How can a small helical protein grip a surface that mixes oily and charged groups? The target is a SWIM-type domain-containing protein from a Nitrososphaeria archaeon, and its site combines aromatic and aliphatic side chains with lysines, asparagines and exposed backbone. A binder has to cover the nonpolar parts without stranding polar groups away from water, all while holding its own fold.

Target sequence: MRMEERLRIKLIVDRNAVKRHIFLPSNIEVWTVVGDECDYLVNEKPLFCTCKDFYYLCLIKKRKRMCYHLKALSLAKRKGKYTTYYFNDEELNLFIKLIFSNLK

Starting binder, an 89-residue minibinder: MDAFERFLEEELDDDRRSRRRRRLERGFLLFNIAGFAYILFQDGKRFSAEEVFEELLEELREEGGDEEVARQIAEFERAFKEIIEEERQ

Backbone model:
């Protein structure tokens, strides 16, 4: 892992930008990484991130396998450094709309 | 300059850049909608979120027509499955 990328990943985890969202009673689990302009939806299996780096560089150009948000998610989960929020299932639709309305 | 804008400046002139930019921005949004829906559906959790994804897809359809959206969805499903296969292989 390159030094600049390692520092970005560390900052994301240290500032507690990785969030776990639990929707009840379904137990749907959704993870996000807080960014400067929006929150990014992240998933490990399969690998997925709503950021432009994942779409253009990982998916389309195939220049790398993971964006740094996904690496931050993995690190945060290993260290237990994330915040968990609880919602009702009725709130899932609004949550999804907010994520996609703010993508940059 | 983000990766999207750098790509446009490197590949296209001004007029083609504007048309390519709009297409790529629609593709970005469609991919993210379809990708997250696929993740929820893969685990059998499609129940309550399906209506929101259909609303988001309908908004994209209104700009490009049904056939274009269907074509874009098929292309993104194929690309997304390639990513999944690389992770599992």
């Amino acid at each position: 892992m390159r030094m600049e990328e390692r520092l970005r990943i560390k900052l994301i985890v240290d500032r507690n930008a990785v969030k776990r969202h639990i929707f009840l009673p379904s137990n749907i689990e959704v993870w996000t990484v807080v960014g400067d302009e929006c929150d990014y939806l992240v998933n490990e299996k399969p690998l997925f991130c709503t950021c432009k780096d994942f779409y253009y560089l990982c998916l389309i150009k195939k220049r790398k396998r993971m964006c740094y948000h996904l690496k931050a998610l993995s690190l945060a989960k290993r260290k237990g450094k994330y915040t968990t929020y609880y919602f009702n299932d009725e709130e899932l639709n609004l949550f999804i709309k907010l994520i996609f309305s703010n993508l940059k | 300059m983000d990766a999207f804008e750098r790509f446009l400046e490197e590949e296209l002139d001004d007029d083609r850049r504007s048309r390519r930019r709009r297409r790529l921005e629609r593709g970005f949004l469609l991919f993210n909608i379809a990708g997250f829906a696929y993740i929820l559906f893969q685990d059998g959790k499609r129940f309550s979120a399906e209506e929101v994804f259909e609303e988001l897809l309908e908004e994209l359809r209104e700009e490009g027509g049904d056939e274009e959206v269907a074509r874009q969805i098929a292309e993104f499903e194929r690309a997304f499955k390639e990513i999944i296969e690389e992770e599992r292989q």

All structures and verdicts here come from predictions of the interface, with no experiment behind them. Each mutant makes one replacement in the incumbent, the best design so far, and is judged against it.

## Mutant 1: position 48

Binder loop residue S48 makes a backbone hydrogen bond to target N93. What follows from changing S to T at position 48?

Result: The replacement is predicted to be tolerated, and the incumbent stays. T48 has no lasting target contact, which suggests that the hydrogen bond is dispensable.

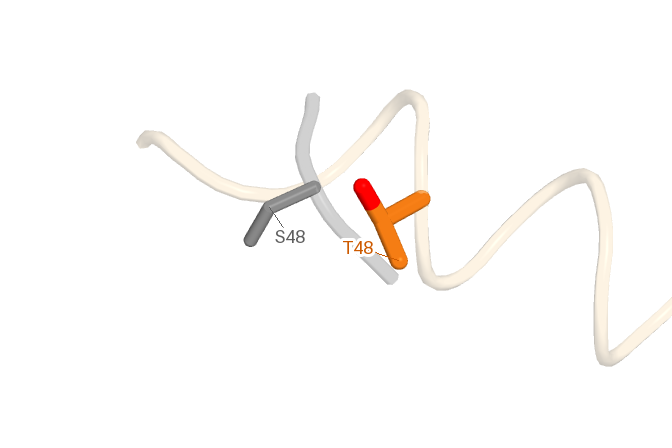
S to T at position 48, with the old binder overlaid on the new pose and no target residue near enough to draw; close-ups show old side chains in gray, new ones in orange and target residues in blue. These views use one predicted model apiece and draw its polar contacts as dashes; a bond that most other predictions lack is treated as absent in the text.

## Mutant 2: position 87

In binder helix 4, E87 rests against target P46 and L47 and hydrogen-bonds to the L47 backbone. How does E to A at position 87 fare?

Result: Alanine is predicted to be tolerated but is not adopted. It gives up these contacts, so they probably contribute little at this stage.

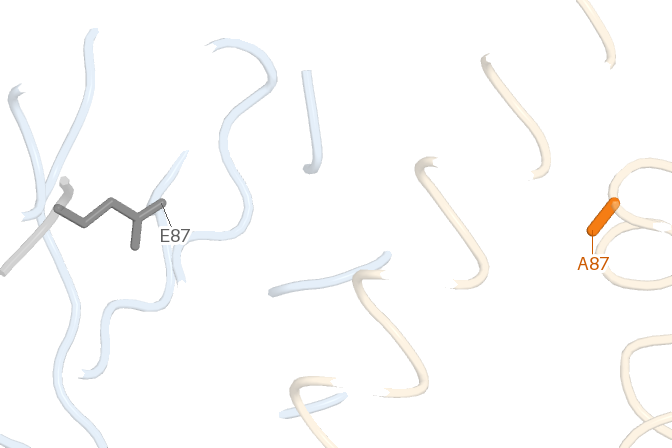
E to A at position 87, with the old binder overlaid on the new pose and no target residue in range.

## Mutant 3: position 39

I39, in binder helix 2, lies against target loop residues N43, P46 and F48. What is the effect of I to M at position 39?

Result: The mutant is predicted to be tolerated, without displacing the incumbent. M39 keeps only N43, while binder S48 loses its bond to target N93 and binder V52 leaves target I96. The flexible chain seems to be accommodated without adding anything.

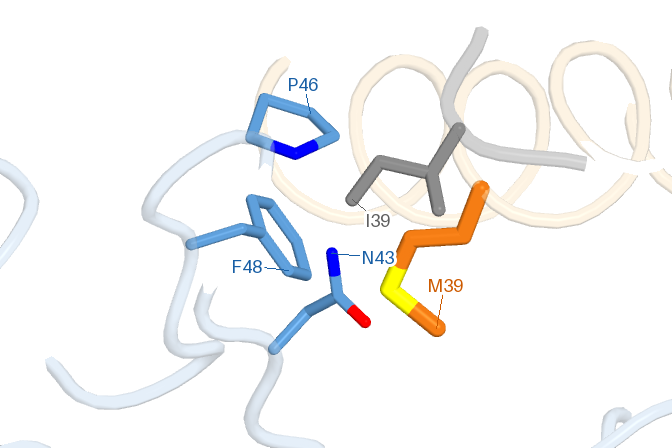
I to M at position 39, with target N43, P46 and F48.

## Mutant 4: position 52

V52, in binder helix 3, meets N93, I96 and K97 on a target helix. What happens with V to L at position 52?

Result: Leucine is predicted to be tolerated, and valine stays. L52 only grazes K97. Binder A3 and F7 also lose their target contacts, and L24 its backbone hydrogen bond, hinting that none of these is essential.

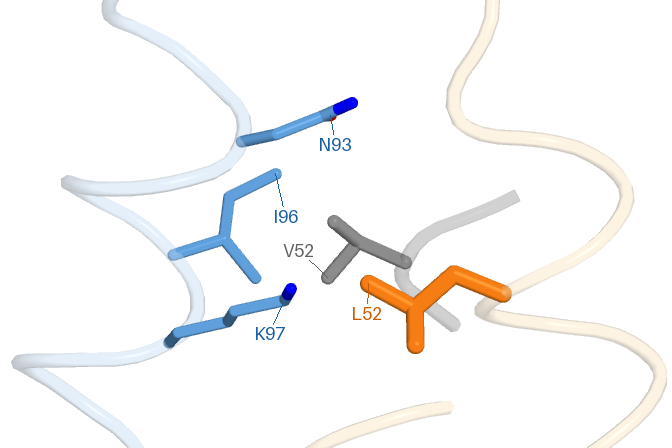
V to L at position 52, with target N93, I96 and K97.

## Mutant 5: position 32

N32, in binder helix 2, sits among target F48, T50, F100 and L103. How does the interface respond to N to Y at position 32?

Result: This replacement is predicted to be damaging and is dropped. The mutant cannot be placed reliably on the target. Although the surroundings are largely nonpolar, a tyrosine ring probably needs more room than they offer.

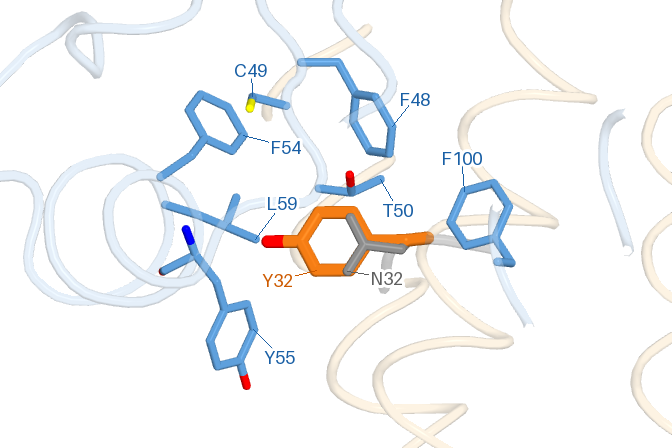
N to Y at position 32, with target residues including F48, T50, Y55 and F100.

## Mutant 6: position 33

The neighbouring binder residue, I33, leans on target F100. What comes of I to M at position 33?

Result: The prediction is that methionine is tolerated, with no change of incumbent. M33 still reaches F100, and binder L29 now joins it. Another sizeable nonpolar chain apparently covers the ring about as well.

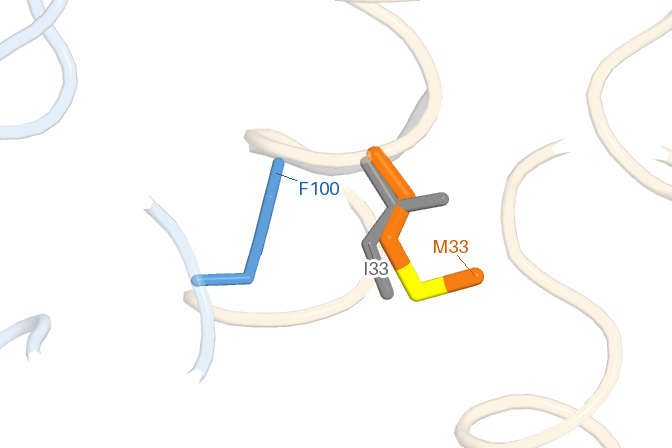
I to M at position 33, with target F100.

## Mutant 7: position 28

F28, in binder helix 2, covers target T50, C51, K52 and Y55. What does F to E at position 28 do?

Result: Glutamate is predicted to be tolerated, though it is not kept. The pose shifts, with E28 lying against target Y55 and Y56 and hydrogen-bonding to Y56. Binder L24 gains target K52 and L103, while A3, F4 and F7 in binder helix 1 lose their contacts. The new arrangement may make up for the missing ring.

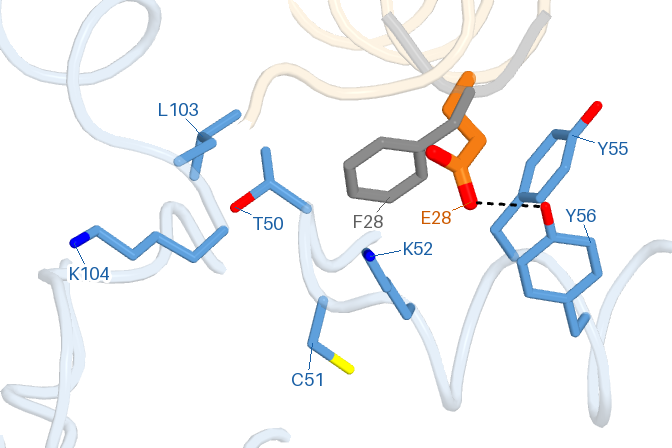
F to E at position 28, with target residues including T50, K52, Y55 and Y56.

## Mutant 8: position 42

Binder loop residue Q42 just brushes target P46. How does Q to M at position 42 compare?

Result: The replacement is predicted to be tolerated, and the incumbent stands. M42 settles against P46, a reasonable nonpolar pairing, but perhaps too peripheral to matter.

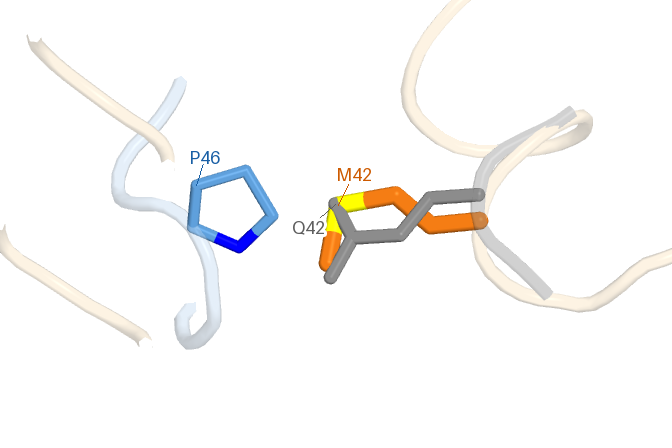
Q to M at position 42, with target P46.

## Mutant 9: position 36

F36, in binder helix 2, contacts target V30, L41, I96 and F100. What follows from F to R at position 36?

Result: Arginine is predicted to be damaging and is rejected. No dependable binding arrangement emerges. The likely cause is that a charged group, which needs water or a polar partner, replaces a ring in a hydrophobic pocket.

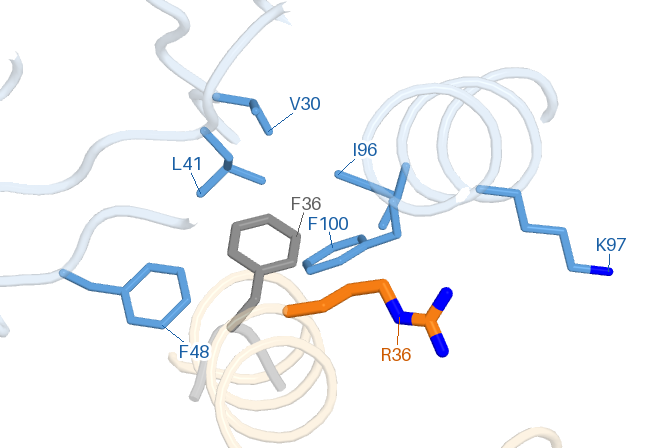
F to R at position 36, with target residues including V30, L41, I96 and F100.

## Mutant 10: position 24

L24, in binder helix 2, touches target Y56 and makes a backbone hydrogen bond to it. What is the effect of L to Y at position 24?

Result: Tyrosine is predicted to be tolerated but is not carried forward. It spreads over target K52, Y55 and Y56 without that bond. Binder Q42 and K45 gain hydrogen bonds to the target backbone, while binder F7 leaves target K61. These gains and losses may roughly cancel.

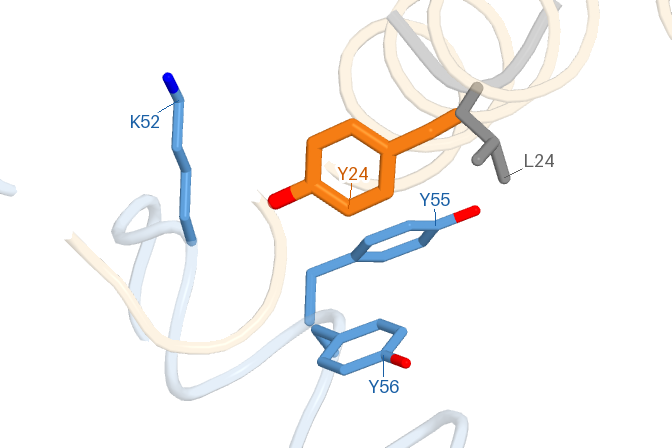
L to Y at position 24, with target K52, Y55 and Y56.

## Mutant 11: position 39

Binder I39 still faces target N43, P46 and F48. How does I to V at position 39 fare?

Result: Valine is predicted to be advantageous, and this mutant becomes the incumbent. V39 keeps N43 and F48 but releases P46. Binder F36 gains target I99, and binder Q42 hydrogen-bonds to the backbone of target K45. Being smaller than isoleucine or methionine, valine may let the helix seat more snugly.

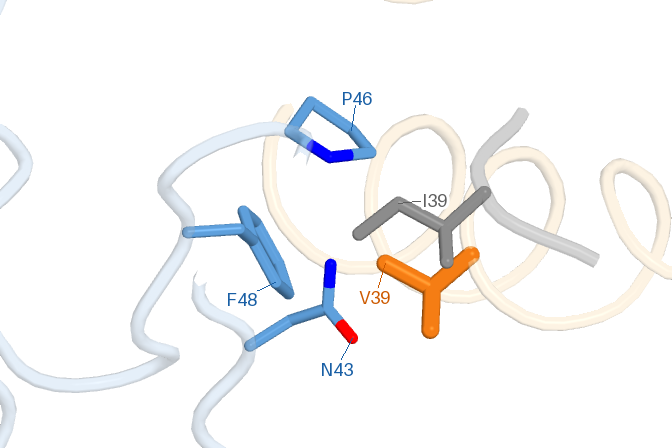
I to V at position 39, with target N43, P46 and F48.

## Mutant 12: position 45

The binder's K45, in a loop, lies against target S26 and I28. What happens with K to A at position 45?

Result: The change is predicted to be tolerated, and lysine stays. A45 makes only glancing contact with I28, and binder V39 loses target F48. The long lysine chain appears to be optional here.

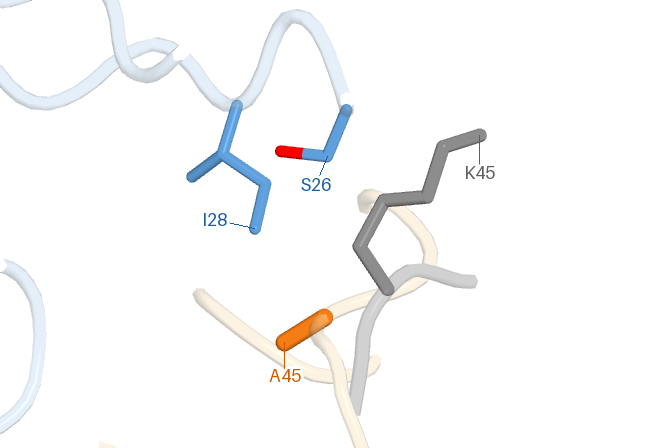
K to A at position 45, with target S26 and I28.

## Mutant 13: position 33

Binder I33 continues to rest on target F100. What comes of I to S at position 33?

Result: The replacement is predicted to be damaging and is discarded, as the modelled complex becomes uncertain. Isoleucine and methionine both offer F100 a substantial nonpolar surface, which a small, polar serine presumably cannot supply.

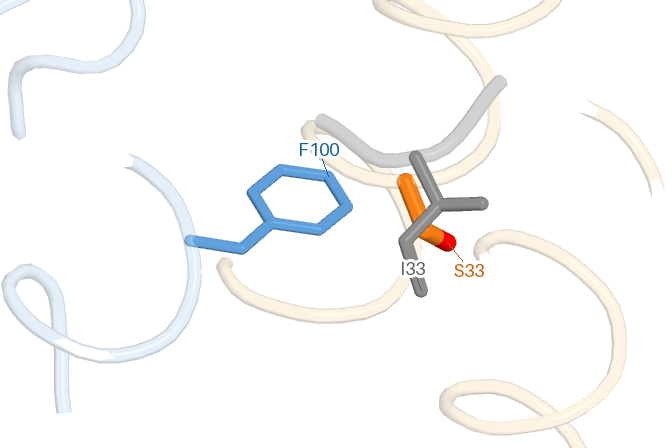
I to S at position 33, with target F100.

## Mutant 14: position 42

In the present incumbent, binder Q42 hydrogen-bonds to the backbone of target K45. How does Q to L at position 42 compare?

Result: Leucine is predicted to be damaging, leaving no trustworthy pose, and is not kept. Its side chain cannot make that bond, but nonpolar methionine is tolerated in the starting design. Leucine's branched shape, or the presence of binder V39, may therefore matter too.

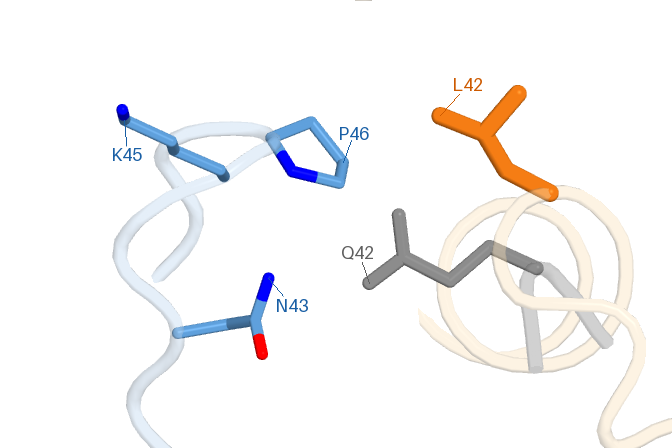
Q to L at position 42, with target N43, K45 and P46.

## Mutant 15: position 55

E55, in binder helix 3, forms a salt bridge with target K97. What does E to M at position 55 do?

Result: This mutant is predicted to be damaging and is set aside. Its position on the target is no longer well defined. Methionine cannot balance the lysine's charge, so losing the ion pair is a plausible cause.

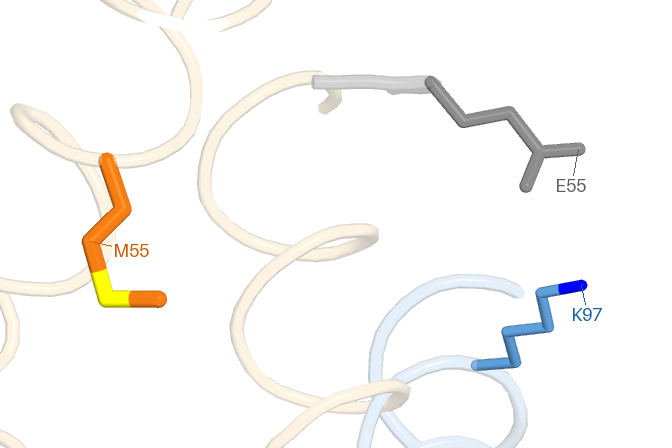
E to M at position 55, with the mutant overlaid on the earlier design's pose beside target K97.

## Mutant 16: position 40

L40, in binder helix 2, contacts target I96. What follows from L to I at position 40?

Result: Isoleucine is predicted to be tolerated, and the incumbent holds. I40 reaches target L92 as well as I96, while binder V39 loses target F48. This nonpolar patch seems to accept either isomer.

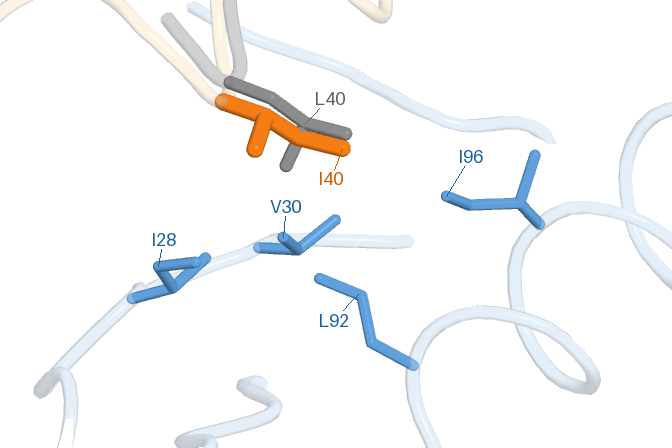
L to I at position 40, with target I28, V30, L92 and I96.

## Mutant 17: position 76

F76, in binder helix 4, touches target Y55 in the starting design but has no persistent target contact in the incumbent. How does F to V at position 76 fare?

Result: Valine is predicted to be strongly advantageous, giving a new incumbent. V76 does not engage the target either. Binder E87 gains contact with target P46 and a salt bridge to target R65, while binder V39 loses target F48 and binder Q42 loses its hydrogen bond. These shifts do not readily explain so large a gain; removing the ring may help the binder's helices settle together.

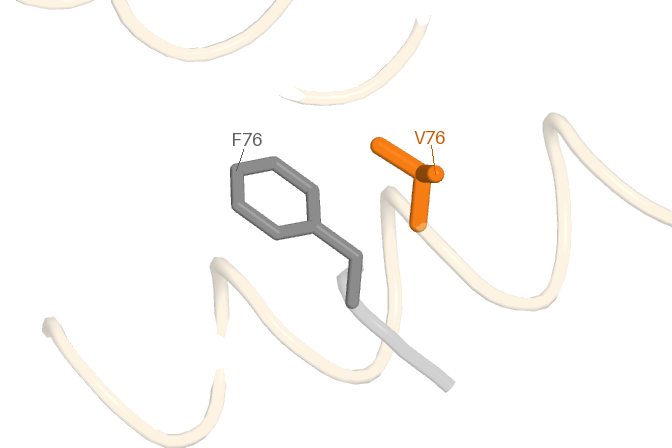
F to V at position 76, with the old binder overlaid on the new pose and no target residue in range.

## Mutant 18: position 64

G64, in binder helix 3, makes no regular contact with the target. What is the effect of G to A at position 64?

Result: The replacement is predicted to be advantageous and joins V39 and V76 in the incumbent. A64 also stays clear of the target. Binder L29, F36 and V39 gain target F100, T50 and F48, respectively, while binder F36, Y38 and I83 lose target F95, P46 and F54. Alanine favors helices more than glycine does, so it may act by steadying the fold.

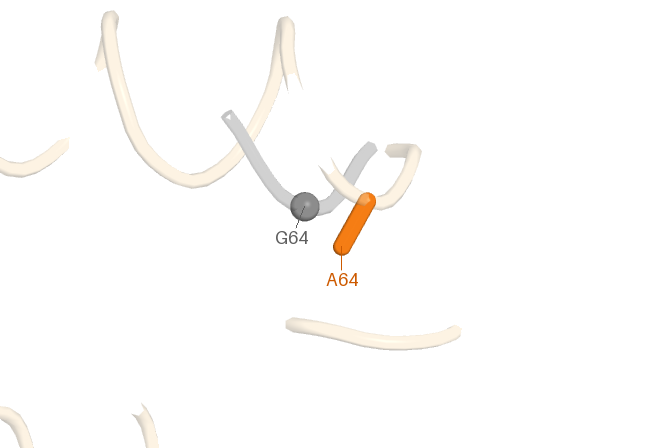
G to A at position 64, with no target residue near enough to draw.

## Mutant 19: position 46

Binder loop residue R46 has no sustained target contact. What happens with R to L at position 46?

Result: Leucine is predicted to be damaging, so arginine stays. L46 likewise makes no lasting contact. Binder Y38 and F80 gain target P46, and binder E87 gains target L47, but binder L29 loses target F100 and binder V39 loses target L41 and F48. The effect looks indirect, perhaps through a change in the loop's shape.

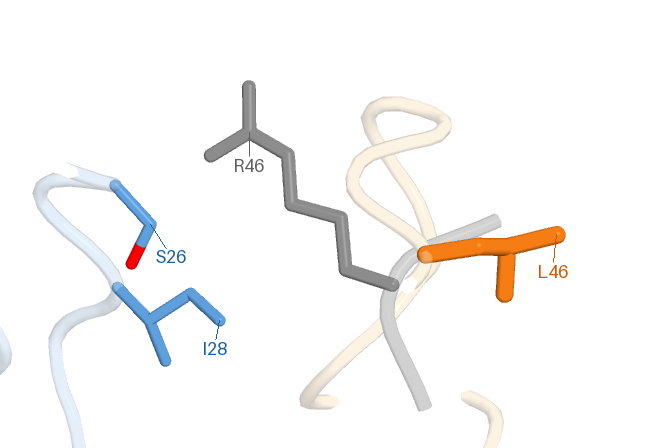
R to L at position 46, with target S26 and I28.

## What the target wants

The best design overall is mutant 18, which carries I to V at position 39, G to A at position 64 and F to V at position 76. Its interface is modelled with confidence and is predicted to be far better than the starting one.

Final binder: MDAFERFLEEELDDDRRSRRRRRLERGFLLFNIAGFAYVLFQDGKRFSAEEVFEELLEELREEAGDEEVARQIAEVERAFKEIIEEERQ

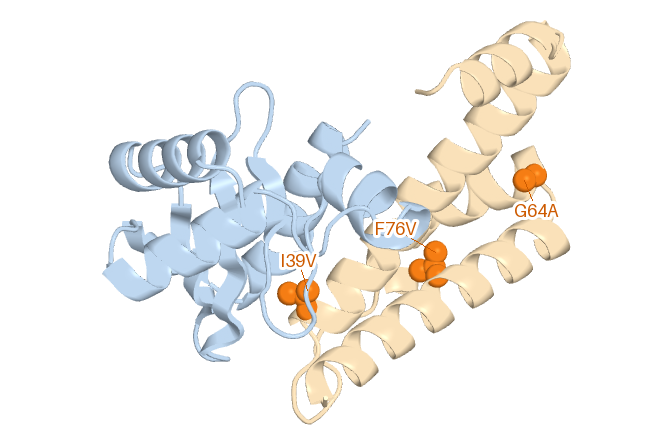
The whole final complex, with the target in pale blue, the binder in pale orange and the side chains that differ from the start as orange spheres.

Binder helix 2 carries most of the interface. Its F36 sits among target L41, T50, I96, I99 and F100, while L29, N32 and I33 also surround F100. Binder F31 meets target F48, F54, Y55 and L59. Binder F53 and L56 add cover for F100 from helix 3, and F80, I83 and E87 in helix 4 line the target loop from K45 to F48.

In the binder, the predictions favor a hydrophobic ring at 36, a compact residue at 32, a sizeable nonpolar chain at 33 and valine at 39. They also favor keeping E55, although its salt bridge is not a steady feature of the final model. Positions 24, 28, 40, 45, 48, 52 and 87 each tolerate the one alternative tried.

They disfavor arginine at 36, tyrosine at 32, serine at 33, methionine at 55 and leucine at loop positions 42 and 46. Finally, they favor valine at 76 and alanine at 64, neither of which steadily touches the target, suggesting that the helices supporting the interface deserve as much attention as the contacts themselves.